# Shaping a minibinder against a bacterial antirestriction protein

The target is a bacterial antirestriction protein. The site considered here is a largely helical surface, mixing aromatic and aliphatic side chains with polar ones and taking in some neighboring loop residues.

Target sequence: MERGLSGLNPVASLESTSMSTSVIAPQSATIVPEASRPEFLPTLFGRSLLIVAENAVYSLMERLSPLDYGGGFWTFYEHEGKPLFLAPQSKSRFRITGEITGFQGEVPAEAAGIIATLFAFSHLSFQYQSEHLSEGYGRLYAYSADHPEAVEIFQAID

The starting design is a helical minibinder of 65 residues: DKIARLKALMIYLLMYFGNDDQPEEVRNLAKKLKKLYMKLKRGEELTEEIFKEIFSIMRKLFKFQ

Backbone model:
Amino acid sequence: MERGLSGLNPVASLESTSMSTSVIAPQSATIVPEASRPEFLPTLFGRSLLIVAENAVYSLMERLSPLDYGGGFWTFYEHEGKPLFLAPQSKSRFRITGEITGFQGEVPAEAAGIIATLFAFSHLSFQYQSEHLSEGYGRLYAYSADHPEAVEIFQAID
Amino acid sequence: DKIARLKALMIYLLMYFGNDDQPEEVRNLAKKLKKLYMKLKRGEELTEEIFKEIFSIMRKLFKFQ
């Protein structure tokens, strides 16, 4: 049941054994720089769906974690220089009440955000027939497979 | 991947429409959708016939949104 050891330093492990490759970019998503925040949501969701998508994410979080989510700011995450997902900032952990999936569990804010973002991508890509959002789902889904909370994330969306 | 995204979409619609406050027509559609979701969750094959039924139900539910 341990959260993945996201605090582990894979770079340190690589330094001791890697003889065949140059330094590899970090595999985990990183917080978007302040200067890049204004363009994050338009890039992630597309400018035409920006307001709809933003509201969908917040509404999904209210439904997924009514006991812990009451609004607040969200942290923006990029991976390999591209926007990937956003996560609530108001608490470090959120109880997910997955009525449909049967998943009930407490996850770190980052995992909660990934779950909410995946649902938003899935819903909006279908409703608006958006290839951009479909591709966003695929990128985040693939990223989630290597996340320390992968088991919880996939249980929450399956 | 395609099936996973489809399941996530079905879950989303069930979260939104699977409550007692909906008209009877919507509740009936949600019940049908839930049965189909459970088939996919159990790993049953997504046949063309099942896919068409899911798609039909989802399009109808989105009109109520």

The structures and binding effects that follow, however plausible, are computed predictions and not measurements. Each mutant is made from the current lead, the best design up to that point, and compared with it.

## The first helix and its flanks

The thing to know about Ile11Thr is that it is predicted to weaken the interaction greatly. Ile11, in the binder's first helix, lies against target Ile100, Thr101, Phe119, Ile157 and Asp158. A smaller, polar side chain probably suits this mostly nonpolar patch poorly, although the mutant cannot be placed on the target reliably enough to read its contacts. Isoleucine stays.

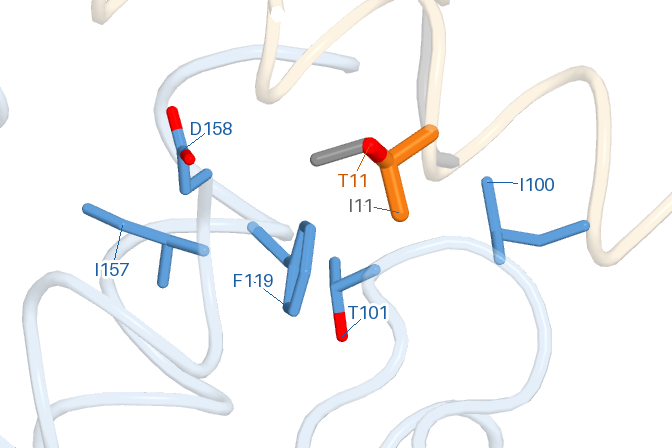
Ile11Thr beside target Ile100, Thr101, Phe119, Ile157 and Asp158, with the old side chain gray, the new one orange and target residues blue. These views use one predicted model apiece and draw its polar contacts as dashes; only those that persist from model to model count as bonds in the text.

The Gly18Tyr, Phe55Met form of the binder is expected to grip the target more tightly. Tyr18 reaches from a loop to target Ile100, where glycine makes no lasting contact, while Met55 in the third helix takes over the contact with target Phe126. The added loop contact may help, but the two effects cannot be separated. Both mutations enter the current lead.

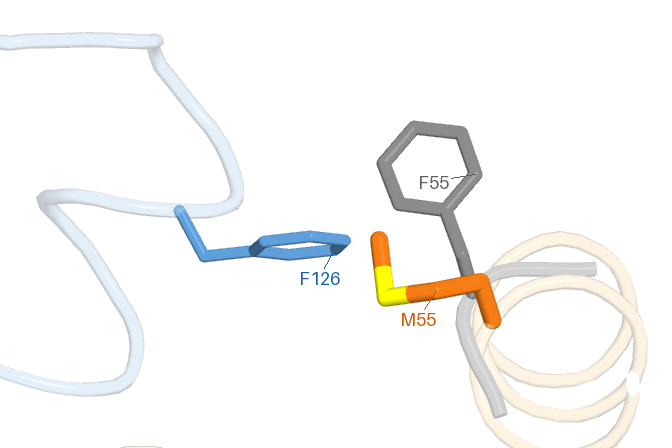
Phe55Met beside target Phe126.

With Ala8Met, the modelled association improves greatly. Alanine touches only target Phe119, whereas methionine also reaches Leu118, Ser122, Tyr137 and Ile157. In this version of the binder, the flexible nonpolar chain seems to fill a hydrophobic pocket, outweighing a lost hydrogen bond between the backbone of binder Leu9 and target Ser122. Met8 is carried forward.

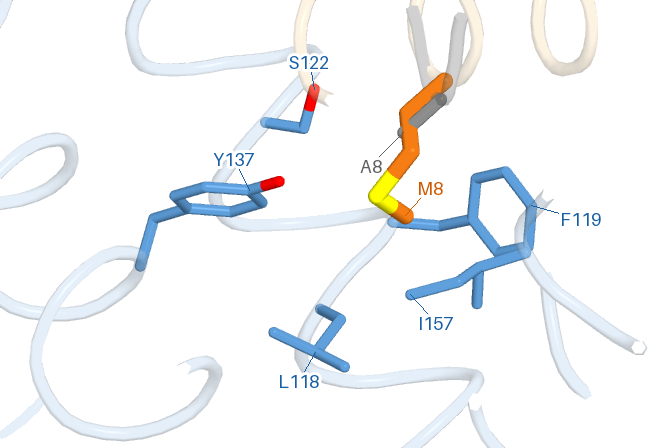
Ala8Met among target Leu118, Phe119, Ser122, Tyr137 and Ile157.

Predicted binding after Ile11Val with Tyr37Ser is reduced. Valine keeps target Ile100, Thr101 and Phe119 but no longer reaches Asp158. In the second helix, Ser37 gives up tyrosine's packing against target Ile100 and Asp158, and binder positions 37 and 41 both lose hydrogen bonds to the Asp158 backbone. A looser hold on this end of the target is a likely cause, though neither mutation can be blamed alone. Both are dropped.

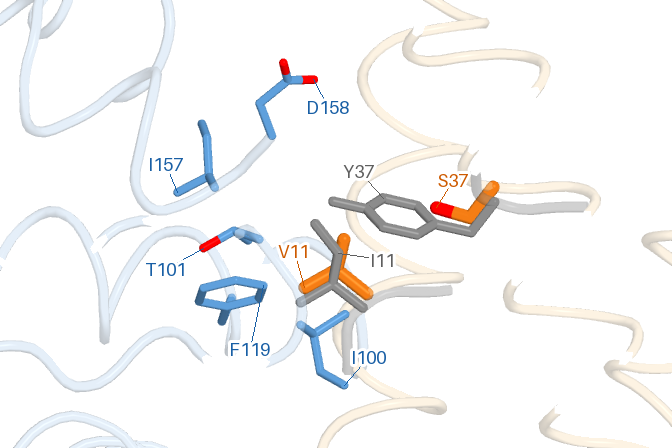
Ile11Val and Tyr37Ser with target Ile100, Thr101, Phe119, Ile157 and Asp158.

## Around target Arg63 and Phe126

The computed effect of Tyr16Asn with Phe62Gln is about neutral for binding. Binder Tyr16 hydrogen-bonds to target Ser59 and rests against Arg63, and asparagine trades these contacts for a hydrogen bond to Arg63. Gln62 keeps target Phe126 but loses His123 and Gln127, while binder Arg59 gains contact with Phe126. The exchanges may offset each other, and the current lead stands.

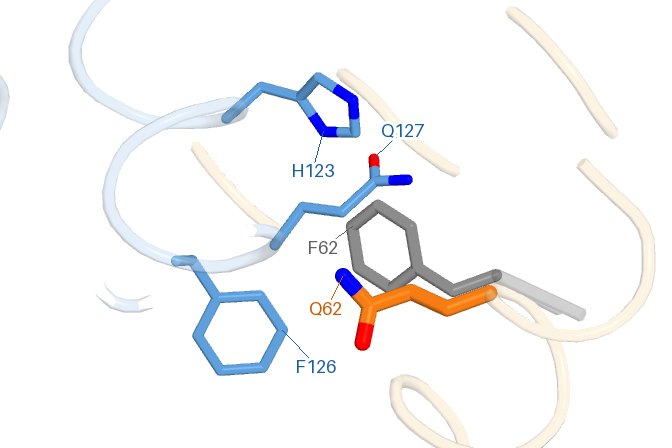
Phe62Gln beside target His123, Phe126 and Gln127.

Binding after Tyr16His is predicted to be about the same. The smaller ring still lies against target Arg63 but makes no hydrogen bond to Ser59, suggesting that this bond contributes little. Histidine is not adopted.

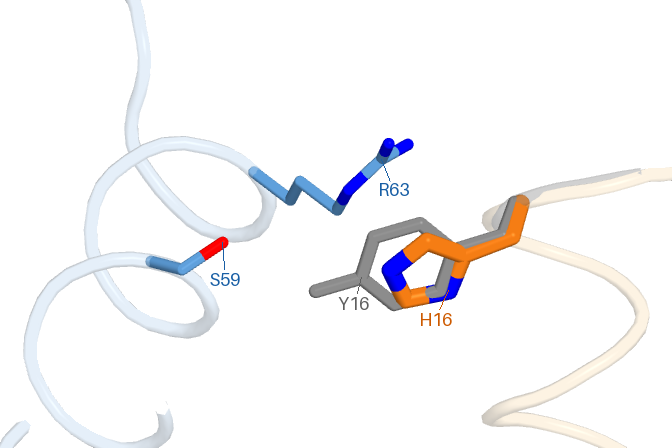
Tyr16His beside target Ser59 and Arg63.

The point about Tyr16Phe is that it leaves the modelled interaction essentially alone. Removing just the hydroxyl tests the bond to target Ser59 more directly: the bond goes, and the ring stays on Arg63. Elsewhere, binder Gln65 gains a hydrogen bond to target His123, and binder Ala4 leaves target Tyr141. The current lead keeps its tyrosine.

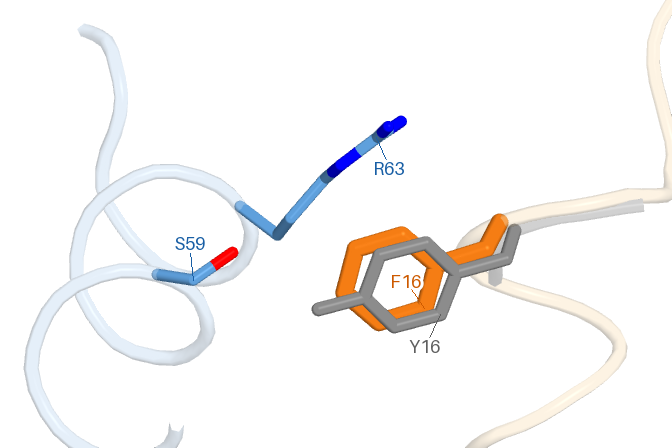
Tyr16Phe with target Ser59 and Arg63.

The Leu9Phe form is predicted to grip about as tightly as the current lead. Phenylalanine keeps leucine's contact with target Phe126 and adds His123, and its backbone hydrogen-bonds to Ser122. However, binder Met55 and Met58 both lose Phe126, so the larger side chain may merely redistribute the packing. It is not retained.

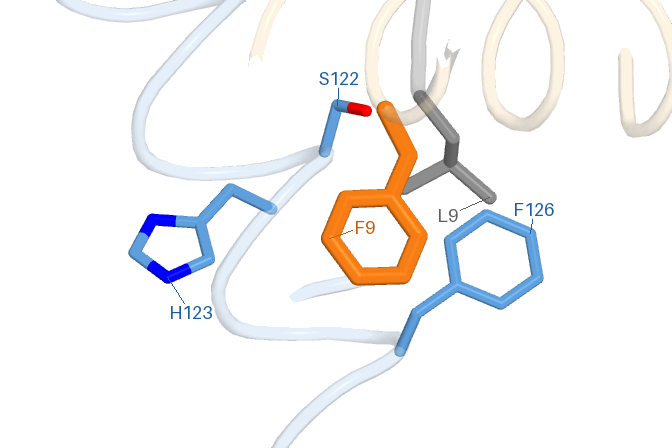
Leu9Phe beside target Ser122, His123 and Phe126.

With Tyr16Thr, the computed association seems to hold. Threonine replaces tyrosine's contacts with a hydrogen bond to target Arg63, while neighboring binder Met15 shifts from target Phe119 to Leu64. Position 16 apparently does not need a ring, but the mutation offers no gain and is set aside.

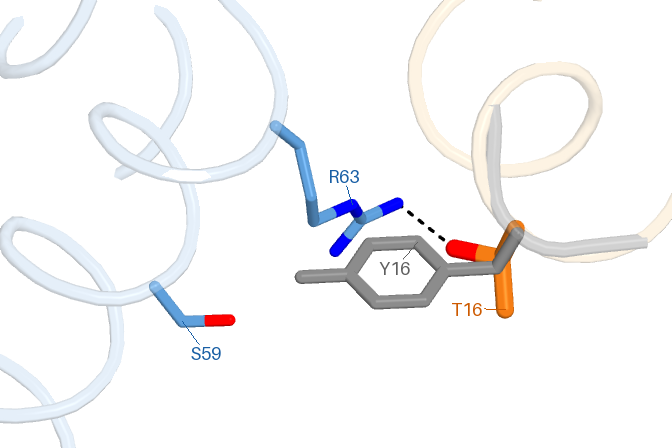
Tyr16Thr beside target Ser59 and Arg63.

## Along target Ser122, His123 and Tyr137

Predicted binding after Arg5Val is roughly unchanged. Binder Arg5 hydrogen-bonds to target Ser134 and lies against both it and Tyr137. Valine keeps only Tyr137, while binder Leu9 picks up target His123. Hydrogen bonds that compete with water often yield little net benefit, which may be the case here. Arg5 remains.

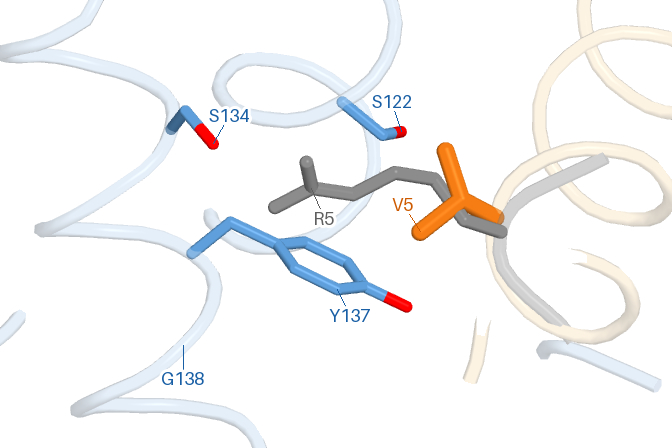
Arg5Val near target Ser122, Ser134, Tyr137 and Gly138.

The modelled effect of Leu9Gly is favorable for binding. Leucine's contact with target Phe126 disappears, as does the hydrogen bond from binder Tyr12 to target His123. In return, the backbones of binder Gly9 and Arg5 hydrogen-bond to target Ser122, and binder Asp1 meets target Tyr141. Phe9 allows the same backbone bonds without benefit, so they cannot be the whole explanation. Perhaps glycine, despite its usual cost to helix stability, lets the helix settle against the target without crowding its neighbors. This mutant becomes the current lead.

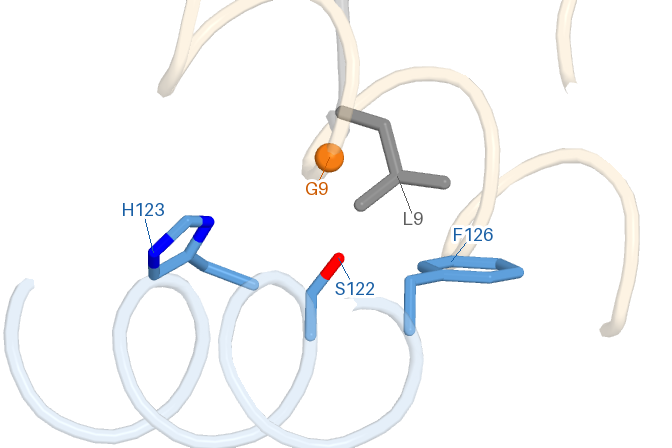
Leu9Gly beside target Ser122, His123 and Phe126.

Binding after Gln65Phe is expected to be much the same. At the binder's C terminus, hydrogen bonds to target His123 and Gln127 give way to a ring resting on His123. Either kind of contact seems acceptable, and glutamine stays.

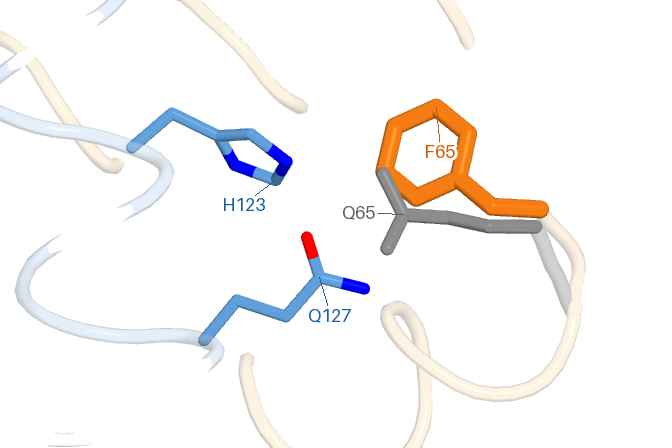
Gln65Phe with target His123 and Gln127.

The thing to know about Met8Tyr is that it weakens the predicted interaction. Tyrosine keeps target Phe119, Tyr137 and Ile157, but exchanges Leu118 for Tyr141. Binder Arg5 also loses target Ser134, and binder Tyr37 loses its packing against target Asp158. A rigid ring with a polar tip probably fits the pocket awkwardly and disturbs nearby contacts. Methionine is kept.

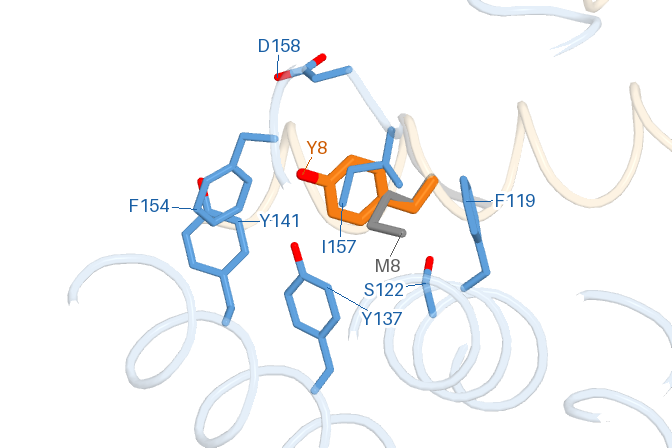
Met8Tyr among target residues including Phe119, Tyr137, Tyr141 and Ile157.

## The rim and the pocket at target Phe119

The Tyr16Val, Phe62Gln form is computed to grip about as tightly as the current lead. Val16 only grazes target Arg63, and Gln62 retains target Gln127 while losing His123 and Phe126. Since both rings can go at once, neither is likely to carry much of the interface. The pair is not carried forward.

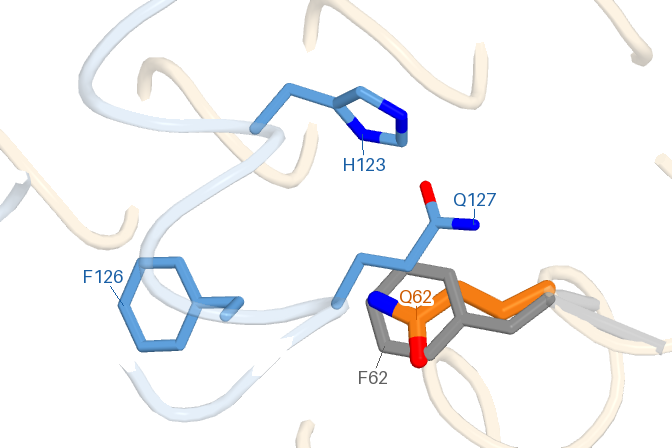
Phe62Gln with target His123, Phe126 and Gln127.

With Phe62Ser, the predicted association appears to hold. Serine has no persistent contact with the target, so this mutant removes the packing against target His123, Phe126 and Gln127 outright. A side chain can evidently touch the target without adding much. The current lead is unchanged.

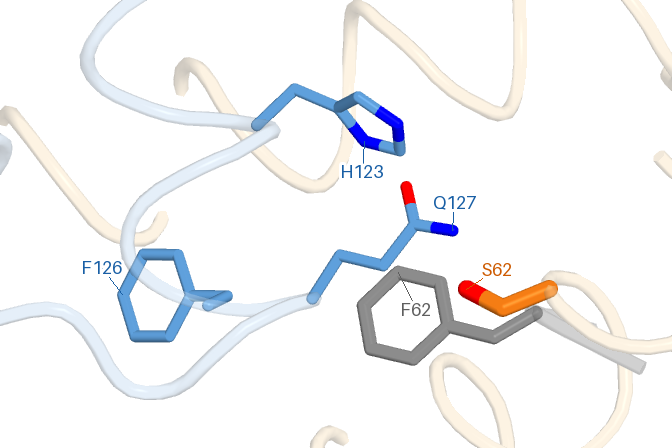
Phe62Ser with target His123, Phe126 and Gln127.

Modelled binding after Tyr16Thr, now in the presence of Gly9, is essentially unchanged. This time threonine only brushes target Arg63, and binder Met15 again loses target Phe119. The hydrogen bond that threonine makes in the earlier mutant therefore seems dispensable too. Tyr16 stays.

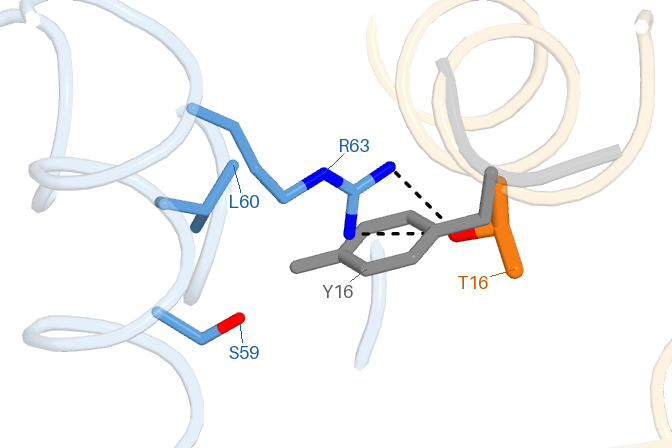
Tyr16Thr near target Ser59, Leu60 and Arg63.

The predicted effect of Tyr18Phe with Phe62Val is close to neutral. Binder Tyr18 makes only glancing contact with target Ile100 in the current lead, whereas phenylalanine settles against it. Val62 keeps only target Gln127, which loses its hydrogen bond to binder Gln65. The changes may cancel or may each be small, and neither is adopted.

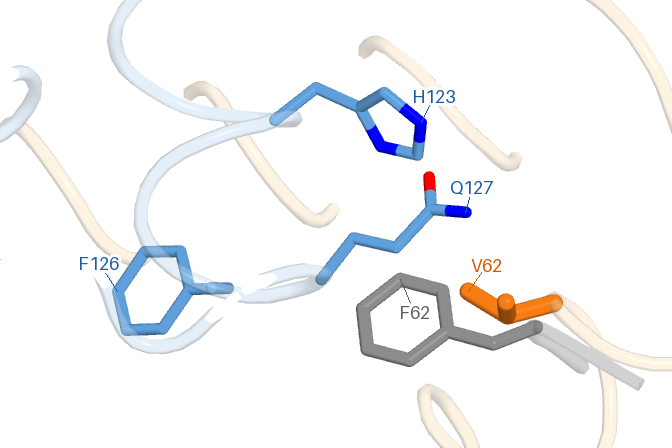
Phe62Val beside target His123, Phe126 and Gln127.

Binding after Met8Ala is computed to be about the same. Alanine keeps target Phe119 and loses Leu118, Tyr137 and Ile157, but binder Ile11 now reaches target Ile157 and Asp158. The contrast with the large gain from Ala8Met is instructive, because the two backgrounds differ only at position 9. Gly9 may let the helix sit in a way that depends less on filling the pocket, although the contacts do not establish this. Met8 is retained.

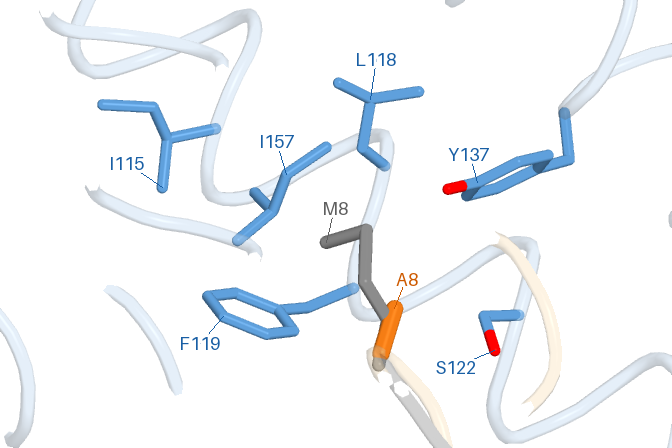
Met8Ala among target Ile115, Leu118, Phe119, Ser122, Tyr137 and Ile157.

## The interface as a whole

The best design carries Ala8Met, Leu9Gly, Gly18Tyr and Phe55Met. It is predicted to bind far better than the starting design, and its interface is modelled with confidence.

Final sequence: DKIARLKMGMIYLLMYFYNDDQPEEVRNLAKKLKKLYMKLKRGEELTEEIFKEIMSIMRKLFKFQ

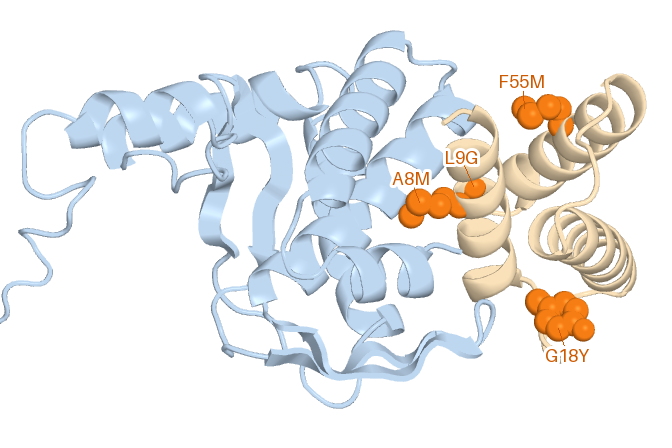
The final complex, with the target pale blue, the binder pale orange and the side chains that differ from the start as orange spheres.

The predictions favor a binder whose first helix lies across target Phe119 and Ser122. Binder position 11 suits a branched hydrophobic residue, isoleucine, facing target Ile100 and Phe119. Position 8 suits flexible, nonpolar methionine, though alanine serves about as well once position 9 is glycine. At position 9, beside target Ser122, glycine is preferred to leucine or phenylalanine. Binder Tyr37 and Lys41 support this arrangement with hydrogen bonds to the backbone of target Asp158, and binder Tyr18 and Met55 are favored as a pair.

Binder positions 16 and 62 accept varied side chains, and positions 5 and 65 each tolerate the one replacement tried. The predictions advise against polar threonine at position 11, bulky tyrosine at position 8, and shortening Ile11 and Tyr37 together.